The target was DnaJ heat shock protein family (Hsp40) member C7, a co-chaperone, in a sequence that may represent only part of the protein. Its site was an almost entirely helical surface toward the C-terminal end, and the binder was a nanobody of 121 residues.

Target sequence: MAATAECDVVMAATEPELLEDEEAKREAESFKEQGNAYYAKKDYNEAYNYYTKAIDMCPKNASYYGNRAATLMMLGRFREALGDAQQSVRLDDSFVRGHLREGKCHLSLGNAMAACRSFQRALELDHKNAQAQQEIGSQCQKYTSLESAHLVWMRPWSQ

Starting nanobody: QVQLQESGGGLVQAGGSLRLSCAASGTGVWIAVMGWYRQAPGKEREFVAAINLGGKTEYADSVKGRFTISRDNAKNTVYLQMNSLKPEDTAVYYCAVLALNPRTGRQEGYWGQGTQVTVSS

This is the structural model for those sequences.
């Protein structure tokens, strides 16, 4: 399989076509960097536009969708943010930040069980991830309660 | 559904250390809480330690400061590091797991087969 997401794997036949893929990759990264700059200035509408340009150039890059999801979260466009977060983890299931962003999107939409599934996946990928640990501890307590575990573990043997 | 593989028991002199492991496997469930109970001959099964998915822990008073529970969420494996072992720690140690079906919300408990820990004086 060729190296870059959608910049990309439609088999470059020769070295010139590989160089063109690298130029598309560089342009996409430049758009992402401009998006980052606008994001840092809290101009989320422009950040969204530039991350969209990066995606248009390289539509199989998981991190670009992750960045646009974070931007959409700041704009309060939570359903769109969820779609982008989900796309990021479809493209790269090992993308820990993508799972964390999906979980936060689910929380913003009131889907607590779905959020906890996403945070659990992040912990499976990165056991020491502090954000995932914090979110599970604060948001998922009814699903991970130590008290509930004791009740279940002792239930079959009550006399 | 959920299968548990325990290891790490054995014989050790008082003051020594052992590390128990329990790996949980299962499809379609969360391994939400993992822990350890123990049962000495003629005694009832008693709680030792537990840890949830977020890393929150609980210990029985009798083991605080000597035992440490941890988990590796990538492997769904819980560990019990037992230091400063005493003869009264002699027991069969059972892994305990709370699994949650995320589709239905159902919680189910699972127990390991037990591993013997013997602390000689």
């Amino acid at each position: 399989m060729a190296a870059t997401a959608e910049c990309d794997v439609v088999m470059a036949a020769t070295e010139p076509e590989l160089l063109e893929d690298e130029e598309a990759k560089r342009e996409a990264e430049s758009f992402k960097e401009q998006g980052n700059a606008y994001y840092a200035k809290k101009d989320y509408n422009e950040a969204y536009n530039y991350y969209t340009k990066a995606i248009d150039m390289c539509p199989k890059n998981a991190s670009y969708y992750g960045n646009r999801a974070a931007t959409l979260m700041m704009l309060g466009r939570f359903r769109e943010a969820l779609g982008d977060a989900q796309q990021s983890v479809r493209l790269d299931d090992s993308f820990v930040r993508g799972h964390l962003r999906e979980g936060k999107c689910h929380l913003s939409l009131g889907n607590a069980m779905a959020a906890c599934r996403s945070f659990q996946r992040a912990l499976e990928l990165d056991h020491k991830n502090a954000q995932a640990q914090q979110e599970i501890g604060s948001q998922c307590q009814k699903y991970t309660s130590l008290e509930s575990a004791h009740l279940v573990w002792m239930r079959p043997w009550s006399q | 559904q959920v299968q548990l593989q325990e290891s790490g028991g054995g014989l050790v002199q008082a003051g020594g250390s052992l590390r128990l492991s329990c790996a949980a496997s299962g499809t379609g469930v969360w391994i939400a809480v993992m822990g350890w109970y123990r049962q000495a001959p003629g005694k009832e099964r008693e709680f030792v330690a537990a840890i949830n998915l977020g890393g929150k822990t609980e210990y029985a008073d009798s083991v605080k400061g000597r035992f440490t529970i941890s988990r590796d969420n990538a492997k769904n494996t819980v560990y019990l590091q037992m230091n400063s072992l005493k003869p009264e720690d002699t027991a069969v140690y059972y892994c305990a797991v709370l699994a949650l079906n995320p589709r239905t919300g159902r919680q189910e408990g699972y127990w390991g087969q037990g591993t013997q820990v013997t602390v000689s004086s």

Numbering runs sequentially along each chain and follows no antibody scheme, and changes always refer to the binder. Every structure and effect came from comparing computed models, and none was measured. The starting nanobody could not be placed on the target with confidence. In each round, the best design so far served as the parent sequence.

Round 1 changed N to S at position 52 in CDR2 and P to Q at position 102 in CDR3. The pair probably made no difference to predicted binding. Neither design had a reliable placement from which to read contacts, and the changes were dropped.

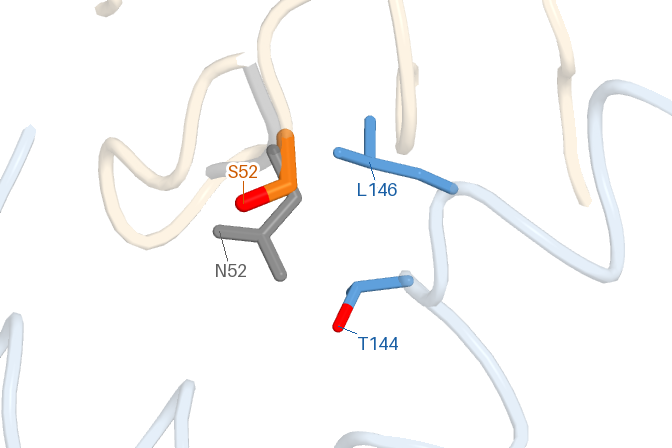
N to S at position 52 near target T144 and L146, with the old side chain gray, the new one orange and target residues blue. Each close-up shows one of several predicted models, with close polar atoms joined by dashes; the text goes by what most predictions agree on, which may be fewer bonds.

Round 2 changed V to L at position 29 in CDR1 and G to V at position 54 in CDR2. Predicted affinity improved over the parent sequence. The nanobody now had a defined placement, with V54 against target Q133 and I136, while L29 made no lasting contact. Valine offered a nonpolar surface that glycine lacked, a plausible match for I136, although this round did not separate the two changes. Both were kept.

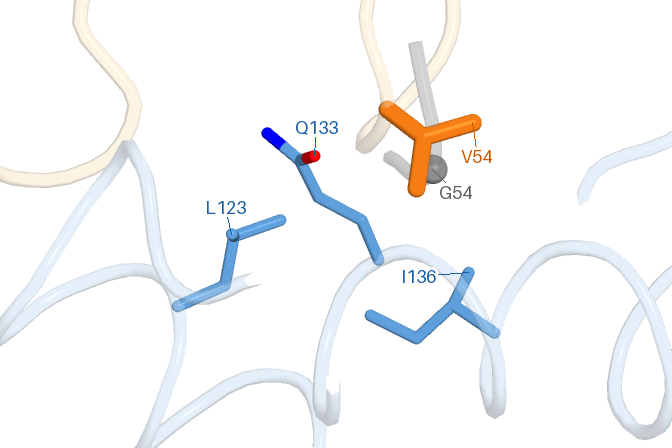
G to V at position 54, with target L123, Q133 and I136.

Round 3 changed I to L at position 51 in CDR2 and L to D at position 100 in CDR3. Modelled binding resembled that of the parent sequence. Either residue at 51 only grazed target L146. D100 retained leucine's contact with target Y143 and added M113, suggesting that this position could accommodate a charge. Elsewhere, new packing came alongside the loss of binder N52's hydrogen bond to the target T144 backbone. Neither change was kept.

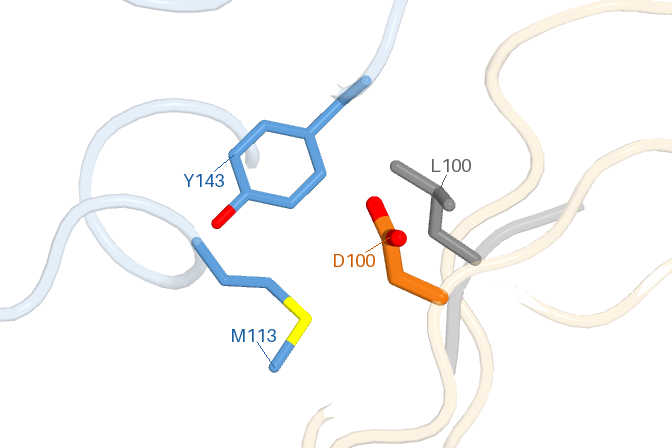
L to D at position 100, with target M113 and Y143.

Round 4 changed W to Q at position 30 and I to L at position 31, both in CDR1, along with E to I at position 58 in CDR2 and L to V at position 100. With this set, predicted binding suffered. In the parent sequence, W30 lay against target C116, Q120 and Y143 and hydrogen-bonded to Q120, while binder E58 hydrogen-bonded to target H150. Losing the broad indole or the carboxylate could have mattered, but the variant could not be placed reliably, and it was discarded.

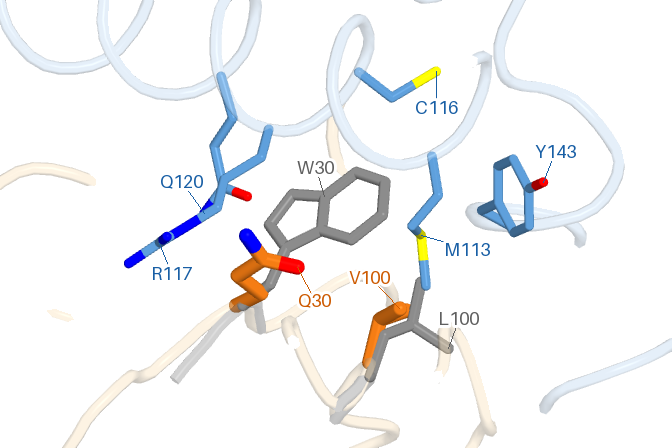
W to Q at position 30 and L to V at position 100, overlaid on the parent pose beside target C116, Q120 and Y143.

Round 5 changed L to P at position 53 in CDR2. This probably improved binding, according to the prediction. Leucine had rested on target Q120, whereas proline sat against T144. CDR1 adjusted too: binder I31 gained target Y143 and T144, and binder W30 reached R117 while giving up Y143. Proline restricts the backbone, so it may have favored a loop shape that suited the site. It was carried forward.

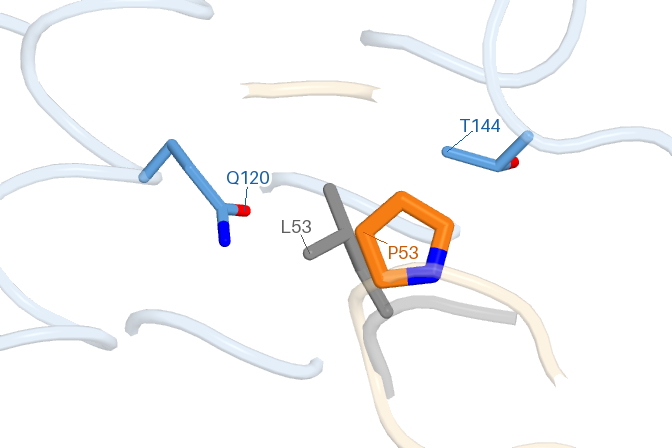
L to P at position 53, with target Q120 and T144.

Round 6 changed L to V at position 29, W to I at position 30, V to E at position 54 and Q to P at position 107 in CDR3. Computed affinity fell far below that of the parent sequence. W30 had spanned target M113, C116, R117 and Q120, binder V54 had covered I136, and binder Q107 had hydrogen-bonded to the Y143 backbone. With all three loops altered and no dependable placement left, no single change could be blamed. All were dropped.

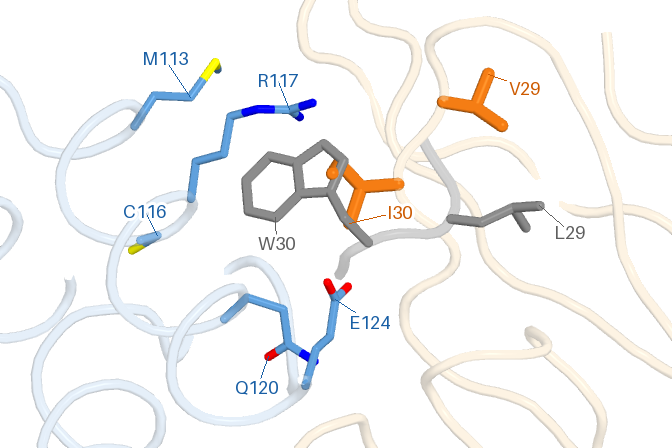
W to I at position 30 and L to V at position 29, overlaid on the parent pose beside target M113, C116, R117 and Q120.

Round 7 changed V to I at position 33 in CDR1. Predicted binding resembled that of the parent sequence. Isoleucine preserved valine's packing against target T144, A149 and W153 and added S145, while binder I31 lost T144. There seemed to be room for another carbon but little reward, so valine stayed.

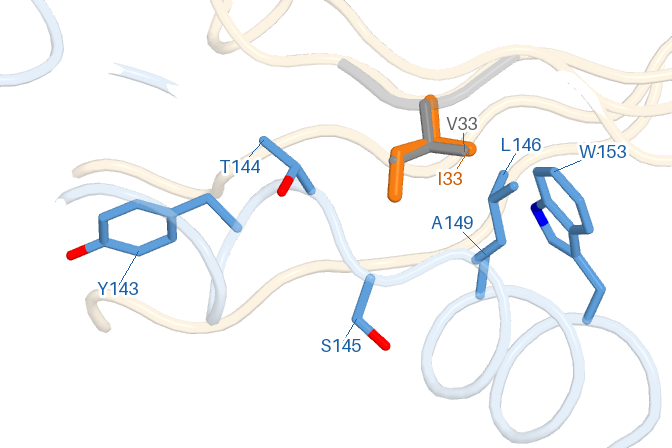
V to I at position 33, with target T144, S145, A149 and W153.

Round 8 changed N to D at position 52 and V to G at position 54. Here modelled binding suffered greatly. N52 had touched target T144 and L146 and hydrogen-bonded to the T144 backbone. Aspartate lacks the amide's hydrogen-bond donor, and glycine removed the side chain facing target I136. Either could have contributed to the loss of a clear placement, and neither was kept.

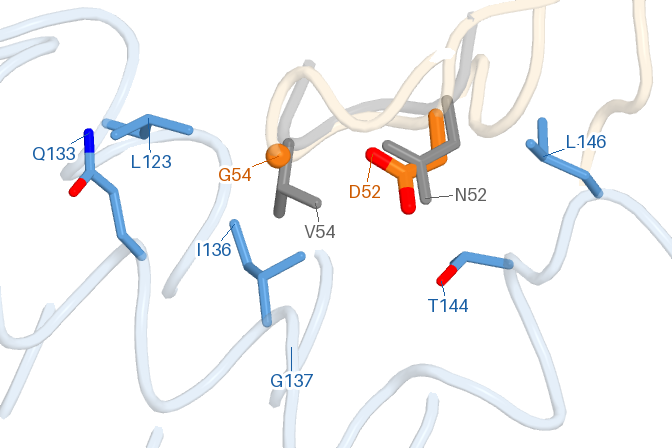
N to D at position 52 and V to G at position 54, with target I136, T144 and L146.

Round 9 changed V to G at position 33 and L to F at position 100. Together they probably left predicted binding unchanged. G33 gave up valine's packing and merely brushed target W153, while F100 met target M113 and Y143 as leucine had. New contacts from binder W30 and A50 may have compensated. The parent sequence stood.

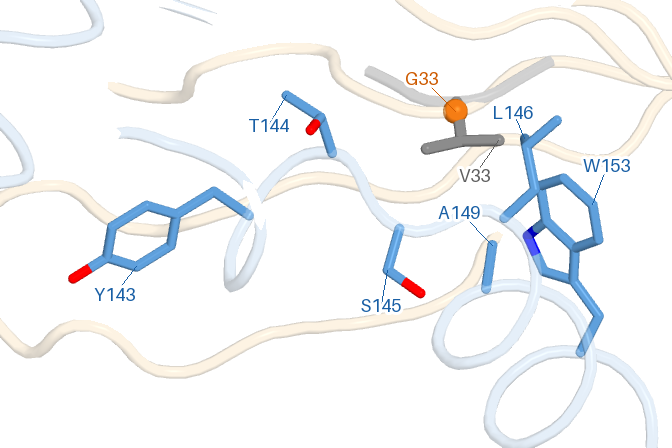
V to G at position 33, with target T144, A149 and W153.

Round 10 changed G to Y at position 35 in CDR1. Expected affinity diminished versus the parent sequence. Glycine had sat just within reach of target W153, so a large ring may have crowded the interface, though the variant's placement was too uncertain to show it. Glycine stayed.

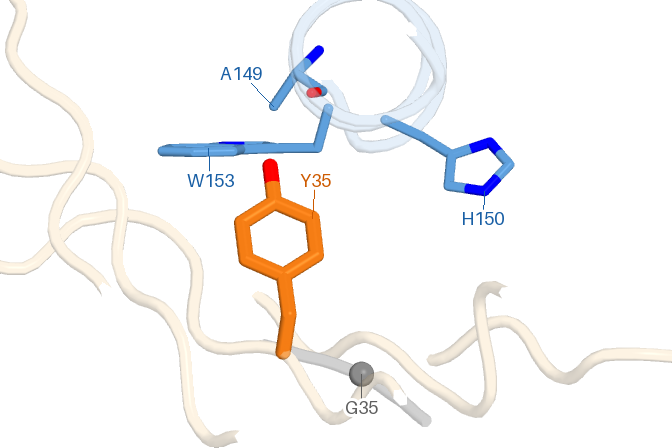
G to Y at position 35, with target A149, H150 and W153.

Round 11 changed V to N at position 54. Predicted binding trailed that of the parent sequence. Valine had lain against target I136, and with asparagine no trustworthy placement emerged. Since the two are similar in size, the polar amide was probably a poor partner for that hydrocarbon surface. Valine was retained.

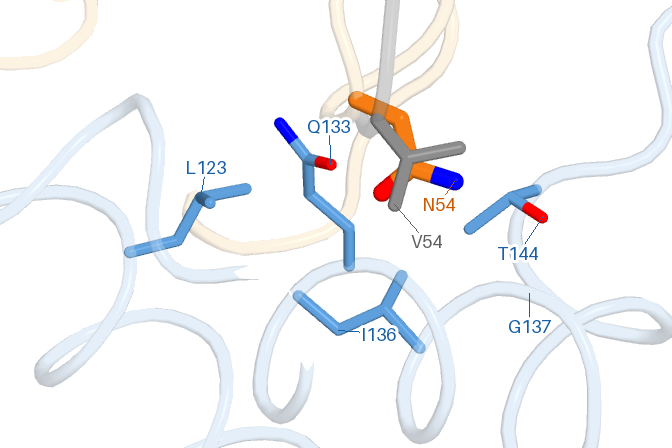
V to N at position 54, with target L123, Q133 and I136.

Round 12 combined G to Y at position 35 with E to N at position 58. For this pair, computed binding suffered. Y35 reached target M154, and N58 traded glutamate's hydrogen bond to target H150 for packing on L146. Binder I31 lost target Y143 and T144. The ring could therefore fit, but apparently in a less favorable arrangement, and both changes were dropped.

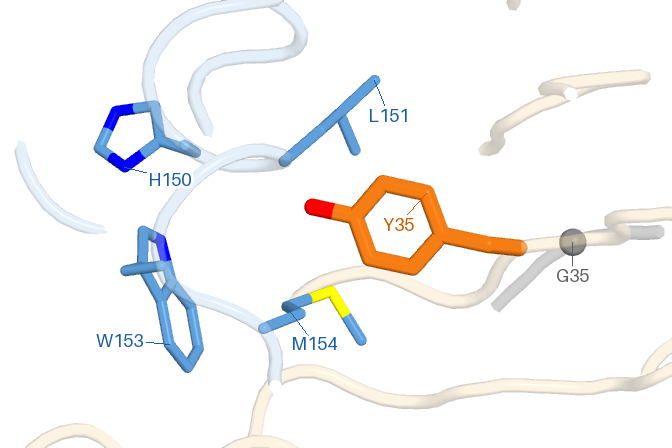
G to Y at position 35, with target H150, W153 and M154.

Round 13 changed M to F at position 34 in CDR1. This probably made no difference to modelled binding. Both residues only skimmed target W153, which likely left the ring little to contribute. Methionine stayed.

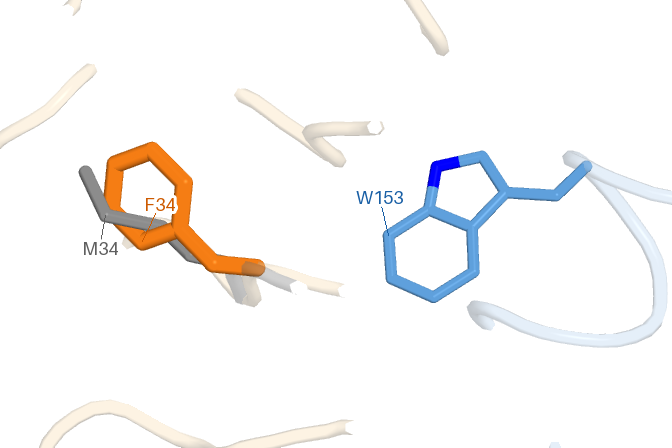
M to F at position 34, with target W153.

Round 14 changed W to E at position 30, V to Y at position 33, G to I at position 35 and E to L at position 108 in CDR3. Predicted affinity dropped sharply versus the parent sequence. The set removed the indole from target C116 and Q120 and added bulk at two positions near target W153, whereas binder E108 had hardly met target V152. Lost packing and crowding were both plausible, but there was no reliable placement to distinguish them. Nothing was kept.

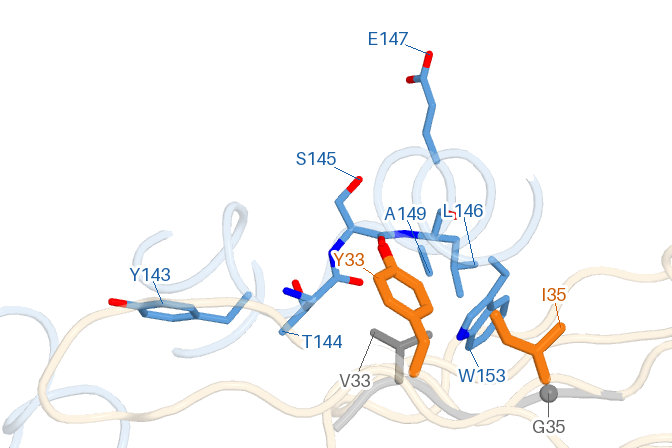
V to Y at position 33 and G to I at position 35, overlaid on the parent pose beside target T144, A149 and W153.

Round 15 changed V to G at position 54 alone. Modelled binding trailed that of the parent sequence. The contact with target I136 disappeared, and binder N52 no longer packed against target T144 and L146. This isolated the value of valine, which may also have helped seat its loop. It stayed.

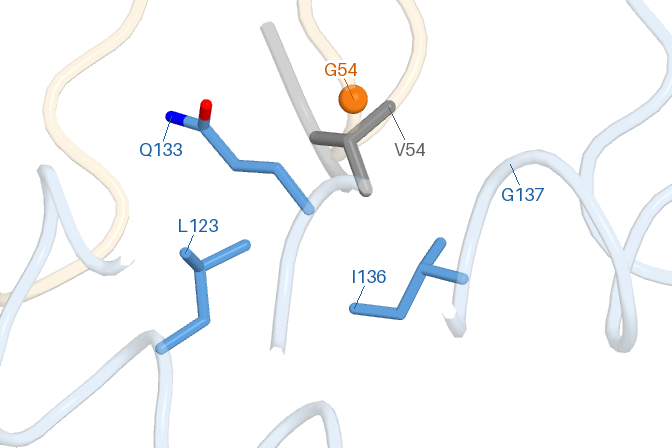
V to G at position 54, with target L123, Q133 and I136.

Round 16 changed L to F at position 98 and P to M at position 102, both in CDR3. With these, predicted binding improved. F98 kept leucine's contacts with target A149, V152 and W153 and added S148. Proline had made no lasting contact, whereas the longer, flexible M102 reached target M113 and R117. Either could have helped by covering more surface, and both were carried forward.

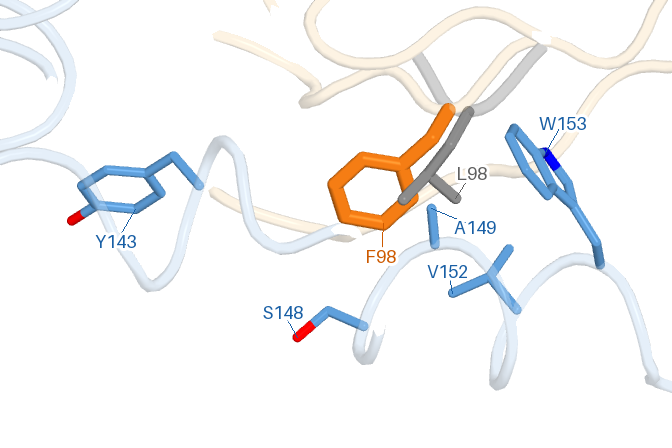
L to F at position 98, with target S148, A149, V152 and W153.

Round 17 changed W to M at position 30 and, in CDR3, A to V at position 96, L to T at position 100 and N to S at position 101. The set probably improved binding in the model. M30 held target C116, Q120 and Y143 and exchanged T144 for R117, without tryptophan's hydrogen bond to Q120. V96 stayed on target W153, T100 added target M113 to Y143, and S101 remained marginal. Binder F98 also gained target Y143, and binder Q107 hydrogen-bonded to the target K142 backbone. The credit could not be divided, and all four were kept.

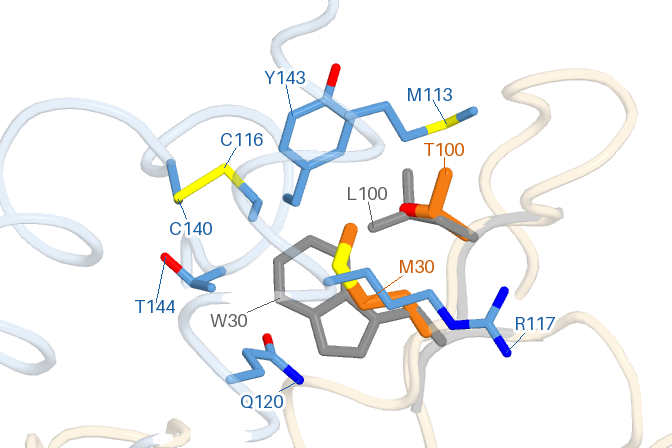
W to M at position 30 and L to T at position 100, with target M113, C116, R117, Q120 and Y143.

That design was the best overall. Its predicted binding far surpassed that of the start, although confidence in its interface was only moderate. It carried L29, M30, P53, V54, V96, F98, T100, S101 and M102 as changes.

Final nanobody: QVQLQESGGGLVQAGGSLRLSCAASGTGLMIAVMGWYRQAPGKEREFVAAINPVGKTEYADSVKGRFTISRDNAKNTVYLQMNSLKPEDTAVYYCVVFATSMRTGRQEGYWGQGTQVTVSS

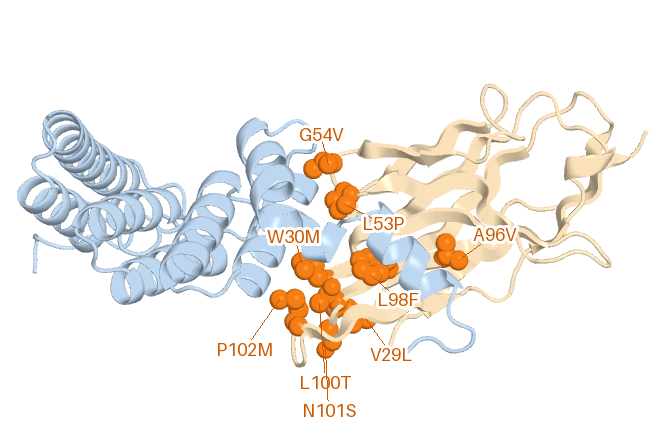
The whole final complex, with the target pale blue, the binder pale orange and side chains that differ from the start as orange spheres.

The clearest preferences in the predictions, each tested alone, were in CDR2: proline at 53 against target Q120 and T144, and nonpolar valine at 54 against target Q133 and I136. Grouped changes also favored an aromatic ring at 98 beside target V152 and W153, methionine at 102 reaching target M113 and R117, and a long hydrophobic side chain, methionine or tryptophan, at 30 across target C116 and Q120. Around this packing, the best model retained hydrogen bonds from binder N52 and Q107 to the target backbone, and from binder Y37 and E58 to target H150. Binder V33, Y37, A50, V96 and W111 joined F98 around target W153.

The predictions tolerated varied chemistry at binder position 100 and glycine, valine or isoleucine at 33. They favored avoiding glycine or a polar side chain at 54 and bulk at 35. More tentatively, since these appeared only in combinations, they argued against Q, I or E at 30, Y at 33, D at 52 and replacing E58.